# Reading a helical face: an antibody Fv against a Telluria phosphotransferase

## The chemical problem

The target is a phosphotransferase from the Telluria group, and the site is built mostly from helices. Its surface is mixed. Apolar and aromatic residues (Y44, V104, L105, Y106, P107, A108, F110) lie close to charged ones (E77, R101, E111, E112), with a short loop around H11 and V12 at one edge. A binder has to cover the greasy parts without leaving the charges unanswered.

The binder is an antibody Fv, numbered sequentially along each chain. All structures here are computer predictions, and each outcome is a score computed at the modelled interface; nothing was measured.

Target sequence: MTSVPPSPVFHVIDPAVLLEAAAGNQEIALLLSHTYIDSAPATYARLQQGLQLGDFSAIASQSHALKGMTMLIGAKELTSLLQEMEQAARQRQRLALAEQRLTVLYPAVFEEMQLSIAHSTPGNHA

Starting design: VH: QVQLQQSGPELVRPGVSVKISCKGSGYITIYDYFHWVKQSHAESLEWIGVIQLENGNTNYNQKFKDKATMTVDISSSTAYLELARLTSEDSAIYYCARGTTPITFFNYWGQGTLVTVSS VL: DIVMTQTPKFLLVSAGDKVTITCKASQSIDQFLTWYQQKPGQSPKLLIYYTSYRRAGVPDRFTGSGYGTDFTFTISTVQAEDLAVYFCQQIYSNPLTFGGGTKVEIK

Computed backbone of the complex, before any changes:
Amino acid sequence: MTSVPPSPVFHVIDPAVLLEAAAGNQEIALLLSHTYIDSAPATYARLQQGLQLGDFSAIASQSHALKGMTMLIGAKELTSLLQEMEQAARQRQRLALAEQRLTVLYPAVFEEMQLSIAHSTPGNHA
Amino acid sequence: QVQLQQSGPELVRPGVSVKISCKGSGYITIYDYFHWVKQSHAESLEWIGVIQLENGNTNYNQKFKDKATMTVDISSSTAYLELARLTSEDSAIYYCARGTTPITFFNYWGQGTLVTVSS
Amino acid sequence: DIVMTQTPKFLLVSAGDKVTITCKASQSIDQFLTWYQQKPGQSPKLLIYYTSYRRAGVPDRFTGSGYGTDFTFTISTVQAEDLAVYFCQQIYSNPLTFGGGTKVEIK
Repeated sequence: MTSVPPSPVFHVIDPAVLLEAAAGNQEIALLLSHTYIDSAPATYARLQQGLQLGDFSAIASQSHALKGMTMLIGAKELTSLLQEMEQAARQRQRLALAEQRLTVLYPAVFEEMQLSIAHSTPGNHA
Repeated sequence: QVQLQQSGPELVRPGVSVKISCKGSGYITIYDYFHWVKQSHAESLEWIGVIQLENGNTNYNQKFKDKATMTVDISSSTAYLELARLTSEDSAIYYCARGTTPITFFNYWGQGTLVTVSS
Repeated sequence: DIVMTQTPKFLLVSAGDKVTITCKASQSIDQFLTWYQQKPGQSPKLLIYYTSYRRAGVPDRFTGSGYGTDFTFTISTVQAEDLAVYFCQQIYSNPLTFGGGTKVEIK
């Protein structure tokens, strides 16, 4: 081990928002981070299934559910995208470009959350 | 963090098959996707396809559909690439990479597996 | 298939120089463009995704820009450790396709 990595710059999450949601408690913030990592993939999979099937009820409900998670981690761009998709689905409308942007923004947020956890965990460099 | 450990180099004769592995560790979920990429030389990267760990569902680059077979073992978080009826054109470094959706960037890569086909 | 045309193929530069690499898509890919760095003997490493988003830990001398069909990757002040082959990749549609690469060497 010959280097200490620099503090990460996050583009699509905001750890300060997460810490504020945890009332400044770093251990709670880490717990919320793990909760996101553990829960978001299943919600995203259900959203993708709704999109594949043209199921507007599922698109609206899963966009709403995922939006609730992304708000806590300060993922403003993804949160806005999910809000847009939820509203469109309630009107039985599809937003093709927004749906395609989701396929990049969701993984980007997930990647930054994983890196955030790794930088917060003492001695963890796996 | 995510680590992807690939099996070692292969030296094989033309006409046989080879199966290489990519074992994921760290924060790997059943919703993750394993991609395979061929590097024939320093400036040539080609996407072979993608497989989902949860269910083994695949999407192949049509160019490789008759050459490559991707499988997974969910219990060991391991993806496999089998290359059939090898010729010298199949000599390359083969990488696995991880994405969290089937069409996205690859944030983690294996170390690569050199396959050499020699008569 | 979406063809990614990357130029130049080769750059020989001095430390401190600005490096500019371009990537042109055969059809619009909006902002779904990724840049990788591959140092000698290593696997590719993600630097920039969604055209301009630096991965956490990537130095700020690396930047990306563009939209639609025309994309640019820049190293503002190249350093010795930046010796690598650089690839663009479209992540707009399957099959995912890469540019032909740019080899950057330092004098």

In the starting model, the heavy chain lay over P41, Y44, P107 and A108, while the light chain covered Q100, R101, V104 and the acidic residues.

## The light chain beside V104 and Q100

The first round paired two light-chain substitutions, S52D in CDR-L2 and I91S in CDR-L3. Together they were predicted to hurt binding, so the starting design remained the best design so far. S52 had made no steady contact with the target, and I91 had only grazed the target's V104. Neither new side chain could be placed reliably. Swapping an apolar side chain for a polar one beside V104 may have contributed, but the pair cannot be separated.

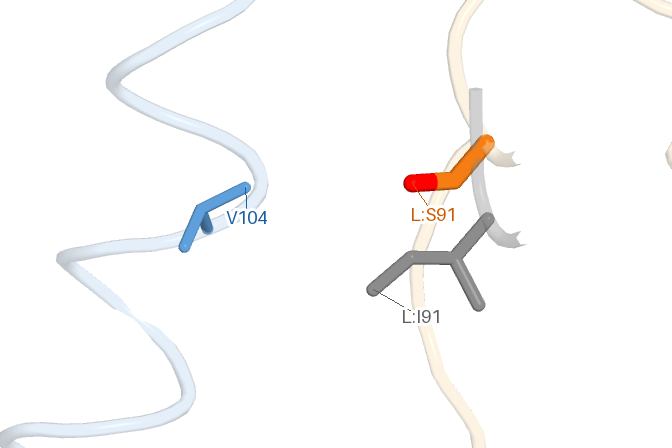
Close-up of light I91S with the target's V104; the old side chain is gray, the new one orange and the target blue. Throughout, dashed lines are the polar contacts of just the one model drawn; the discussion ignores those that don't recur across predictions.

The next round tested light F32Y, in CDR-L1. Its predicted affinity was similar to that of the best design so far, and it was not carried forward. F32 had packed on the target's Q100, R101 and V104; Y32 kept Q100 and V104. Elsewhere, light R55 gained packing on L115, while hydrogen bonds from heavy T101, light Y53 and light Y92 were lost. The likely reason for so little change is that tyrosine keeps the aromatic ring.

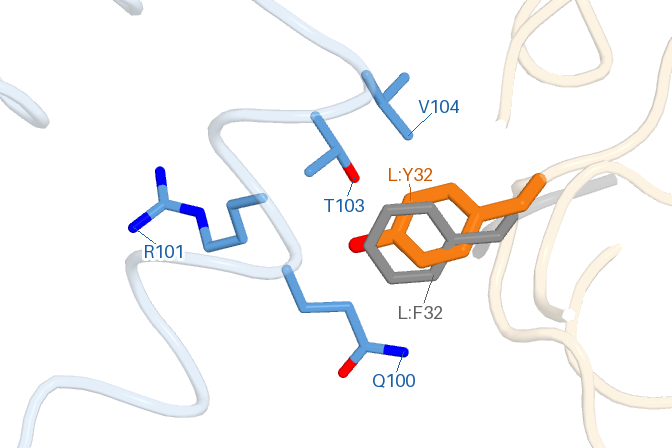
Close-up of light F32Y with the target's Q100, R101, T103 and V104.

## Tyrosines on both chains

Heavy Y31F, in CDR-H1, was then combined with light Y49V, at a framework position. The pair strongly disfavored binding in the predictions and was dropped. Heavy Y31 had packed on the target's P41, A42 and A45, and light Y49 had packed on A108 and hydrogen-bonded to E112. Neither replacement gave a trustworthy placement. Valine has no polar group with which to answer E112, a plausible part of the loss, though the share owed to Y31F is unknown.

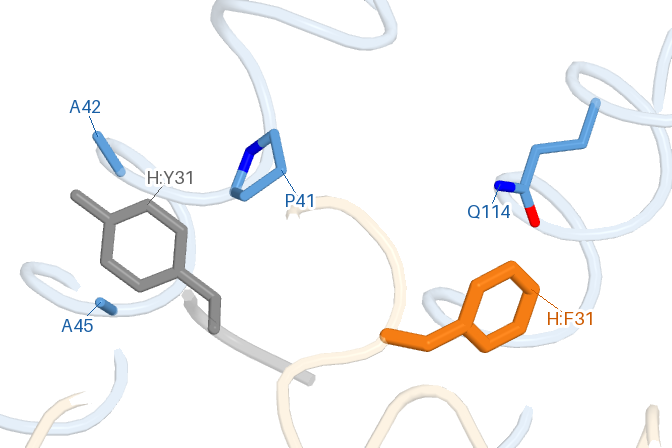
Close-up of heavy Y31F, laid onto the earlier design's pose, with the target's P41, A42, A45 and Q114.

Light Y49W was tested together with light Y50K, its neighbor in CDR-L2. Taken as a pair, they appeared to disfavor binding by a large predicted margin, and the starting design stayed in place. Y49 had the contacts with A108 and E112 just described; Y50 had hydrogen-bonded to the target's R101 and packed on V104. Both contact sets lost their reliable footing in the model. A lysine near R101 sets two positive charges close together, which may explain some of the drop, but the tryptophan could be equally to blame.

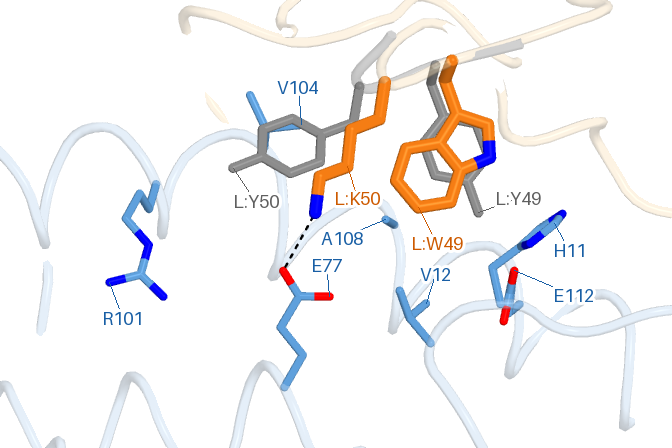
Close-up of light Y49W and Y50K with the target's H11, V12, E77, R101, V104, A108 and E112.

## CDR-H3 over P107 and A108

Heavy F105I, in CDR-H3, was evaluated alone and was predicted to hurt binding; the starting design was kept. F105 had packed on the target's P107 and A108, whereas the isoleucine had no dependable position there. Isoleucine is shorter than phenylalanine, so it may not have reached across this apolar patch as well.

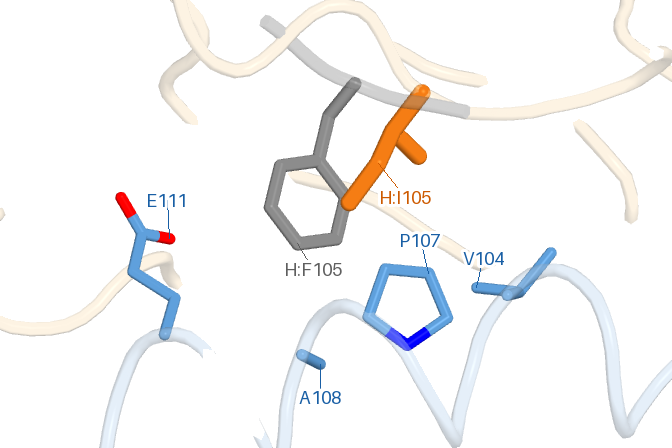
Close-up of heavy F105I with the target's V104, P107, A108 and E111.

The same heavy-chain position was changed again, this time as F105M, alongside light Y50L. The double variant had a much higher predicted affinity than the best design so far, and it took that place. M105 packed on V104 as well as P107 and A108. L50 kept the packing on V104 but gave up the hydrogen bond to R101. The whole pose shifted: heavy Y108 gained a hydrogen bond to E111 and the backbone of heavy I103 one to T103, while heavy R98 lost its bond to Q114 and heavy T100 its packing on F110. Both new side chains are flexible and apolar, which probably suits V104 and its surroundings, but the gain belongs to the pair and the new pose, not to either substitution alone.

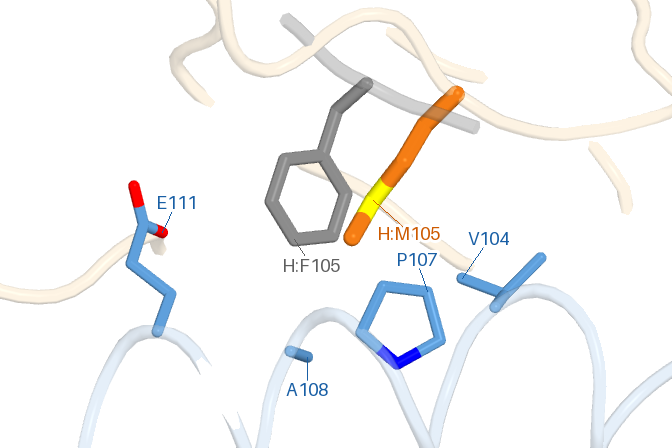
Close-up of heavy F105M with the target's V104, P107, A108 and E111.

## CDR-L2 and CDR-L3, from E77 to E111

On this new background came light Y53H, in CDR-L2. By itself it appeared to favor binding in the predictions, by a clear margin, and it was carried forward. Y53 had packed on V12 and E77 and hydrogen-bonded to E77. H53 let go of V12 but kept both contacts with E77. Histidine can carry a positive charge, which may suit this acidic residue better than a neutral tyrosine.

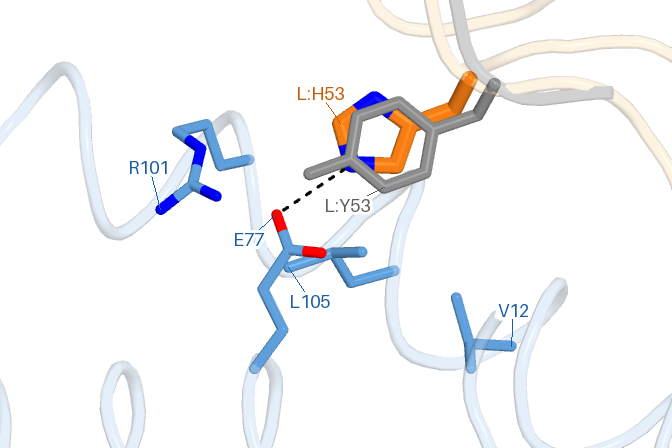
Close-up of light Y53H with the target's V12, E77, R101 and L105.

Light L50F was next, joined with light Y92D in CDR-L3. The combination was predicted to hurt binding badly and was set aside. L50 had packed on V104 and L105, and Y92 had hydrogen-bonded to Q100 through its backbone. Neither substituted residue could be modelled with confidence, and the contacts do not show which one did the damage.

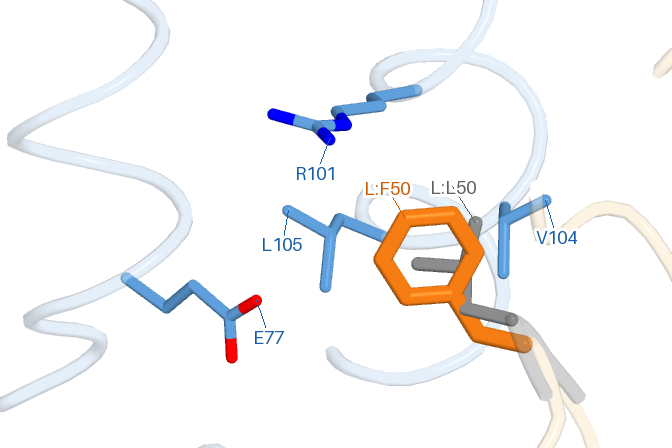
Close-up of light L50F with the target's E77, R101, V104 and L105.

Two more light-chain substitutions were then made together, R55Q in CDR-L2 and Y92L in CDR-L3. Their predicted affinity was far lower, and the best design so far was unchanged. R55 had formed a salt bridge with the target's E111; Q55 only skimmed H11 and E111. L92 kept the backbone hydrogen bond to Q100. Heavy N107 gained a hydrogen bond to E111, but heavy I103 and T104 lost contacts with T103. Glutamine is neutral and cannot form the salt bridge, a probable cause, though Y92L is not cleared.

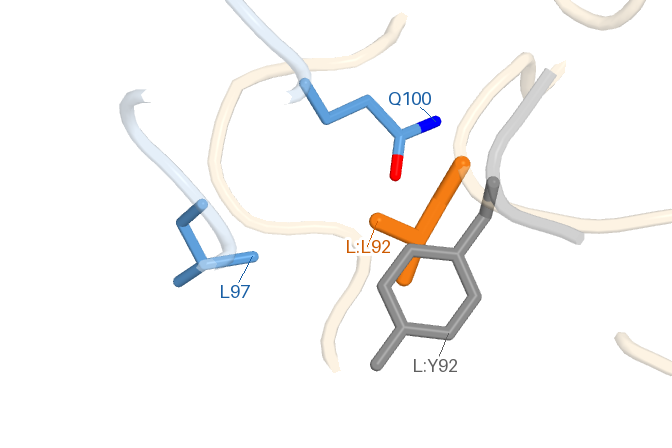
Close-up of light Y92L with the target's L97 and Q100.

## CDR-H1 against P41 and A45

Heavy Y31R strongly disfavored binding in the predictions and was not kept. Y31 had packed on P41, A42 and A45, and R31 held on to A45 alone. Heavy T104 also lost its packing on T103, and M105 its packing on P107. A charged arginine is probably a poor substitute for an aromatic ring on this small, apolar patch.

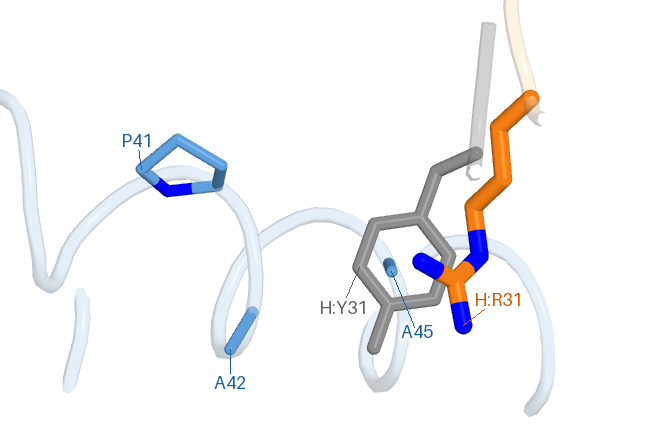
Close-up of heavy Y31R with the target's P41, A42 and A45.

Heavy Y33I, also in CDR-H1, appeared to disfavor binding by a large predicted margin, so it too was left out. Y33 had made only a marginal contact with the target's Q52, and I33 had no reliable one. So small a contact does not explain so large a drop.

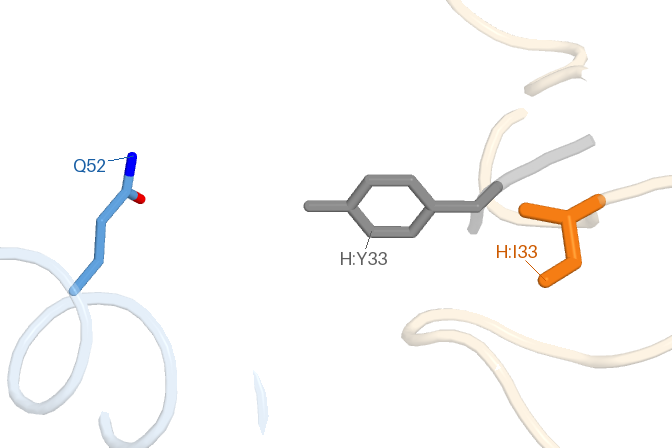
Close-up of heavy Y33I with the target's Q52.

## Light R55 and F32

Light R55G was evaluated alone and was predicted to hurt binding severely; arginine was retained. The salt bridge with E111 had no replacement, since glycine has neither charge nor side chain. That loss is the likeliest reason, and it fits the earlier result with glutamine.

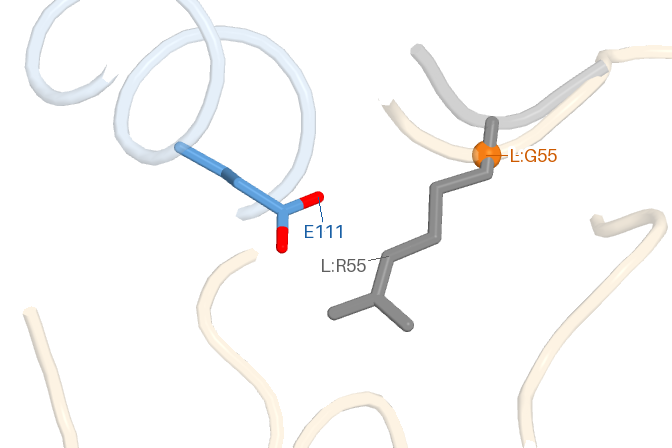
Close-up of light R55G, laid onto the earlier design's pose, with the target's E111.

Light F32N had a far lower predicted affinity than the best design so far, and phenylalanine stayed. F32 had packed on Q100 and R101, while N32 found no confident position. Asparagine is smaller, polar and not aromatic. Since tyrosine had been tolerated here in the starting design, the ring appears to be what matters.

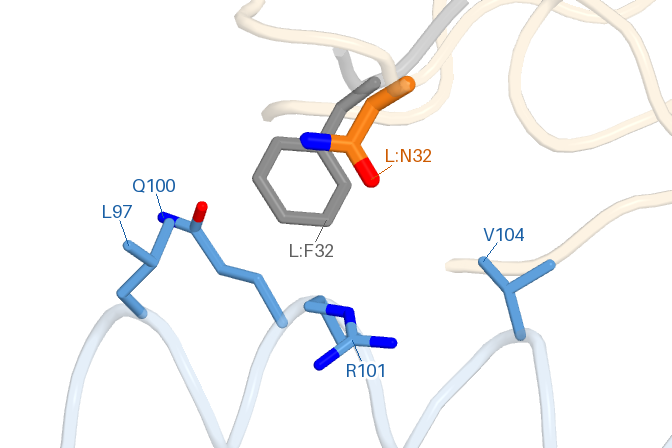
Close-up of light F32N with the target's L97, Q100, R101 and V104.

## The CDR-H3 tip near F110

Heavy T100M, in CDR-H3, favored binding in the predictions by a clear margin and became the best design so far. T100 had only brushed Y44, T103 and P107. M100 packed on Y106, P107 and F110, and heavy T101 gained packing on P107 and a hydrogen bond to the backbone of T103, though heavy T104 lost its packing on T103. The longer, apolar methionine probably covers this greasy surface better than a small threonine can.

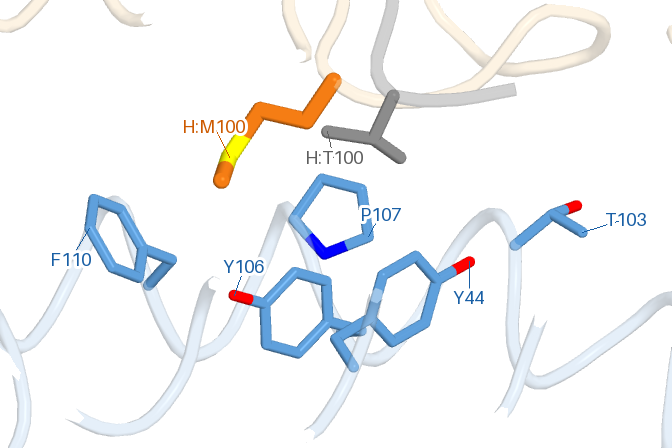
Close-up of heavy T100M with the target's Y44, T103, Y106, P107 and F110.

That variant is the overall best. It carries heavy T100M and F105M with light Y50L and Y53H, and its predicted affinity is far higher than the starting design's.

Final design: VH: QVQLQQSGPELVRPGVSVKISCKGSGYITIYDYFHWVKQSHAESLEWIGVIQLENGNTNYNQKFKDKATMTVDISSSTAYLELARLTSEDSAIYYCARGMTPITMFNYWGQGTLVTVSS VL: DIVMTQTPKFLLVSAGDKVTITCKASQSIDQFLTWYQQKPGQSPKLLIYLTSHRRAGVPDRFTGSGYGTDFTFTISTVQAEDLAVYFCQQIYSNPLTFGGGTKVEIK

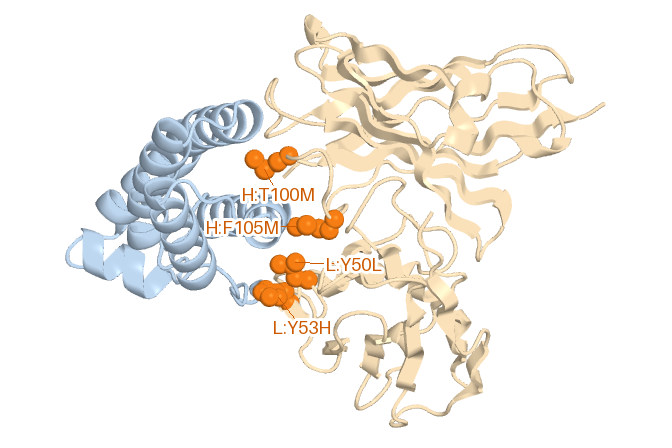
The whole final complex, with the target pale blue, the binder pale orange and the side chains that differ from the start shown as orange spheres.

## What this target wants from a binder

The predictions favor long, apolar side chains from CDR-H3 over V104, Y106, P107, A108 and F110. Methionine at heavy 100 earned its place alone; methionine at heavy 105 did so only together with light Y50L, while isoleucine at 105 fared worse. Heavy 31 should stay aromatic against P41 and A45: arginine was costly, and phenylalanine was tested only in a losing pair. Heavy Y33 is best left alone, even though its contacts don't say why.

On the light chain, the predictions favor an aromatic ring at 32 against Q100 and R101, a positive charge at 55 to meet E111, and histidine at 53 beside E77. Leucine at 50 suits V104 and L105 in the final model, while lysine and phenylalanine there appeared only in losing pairs. Tyrosine at 49 is the safer choice, since both pairs that replaced it did badly. The main things to avoid are losing the charge that answers E111 and putting polar or charged groups where the target offers only an apolar surface.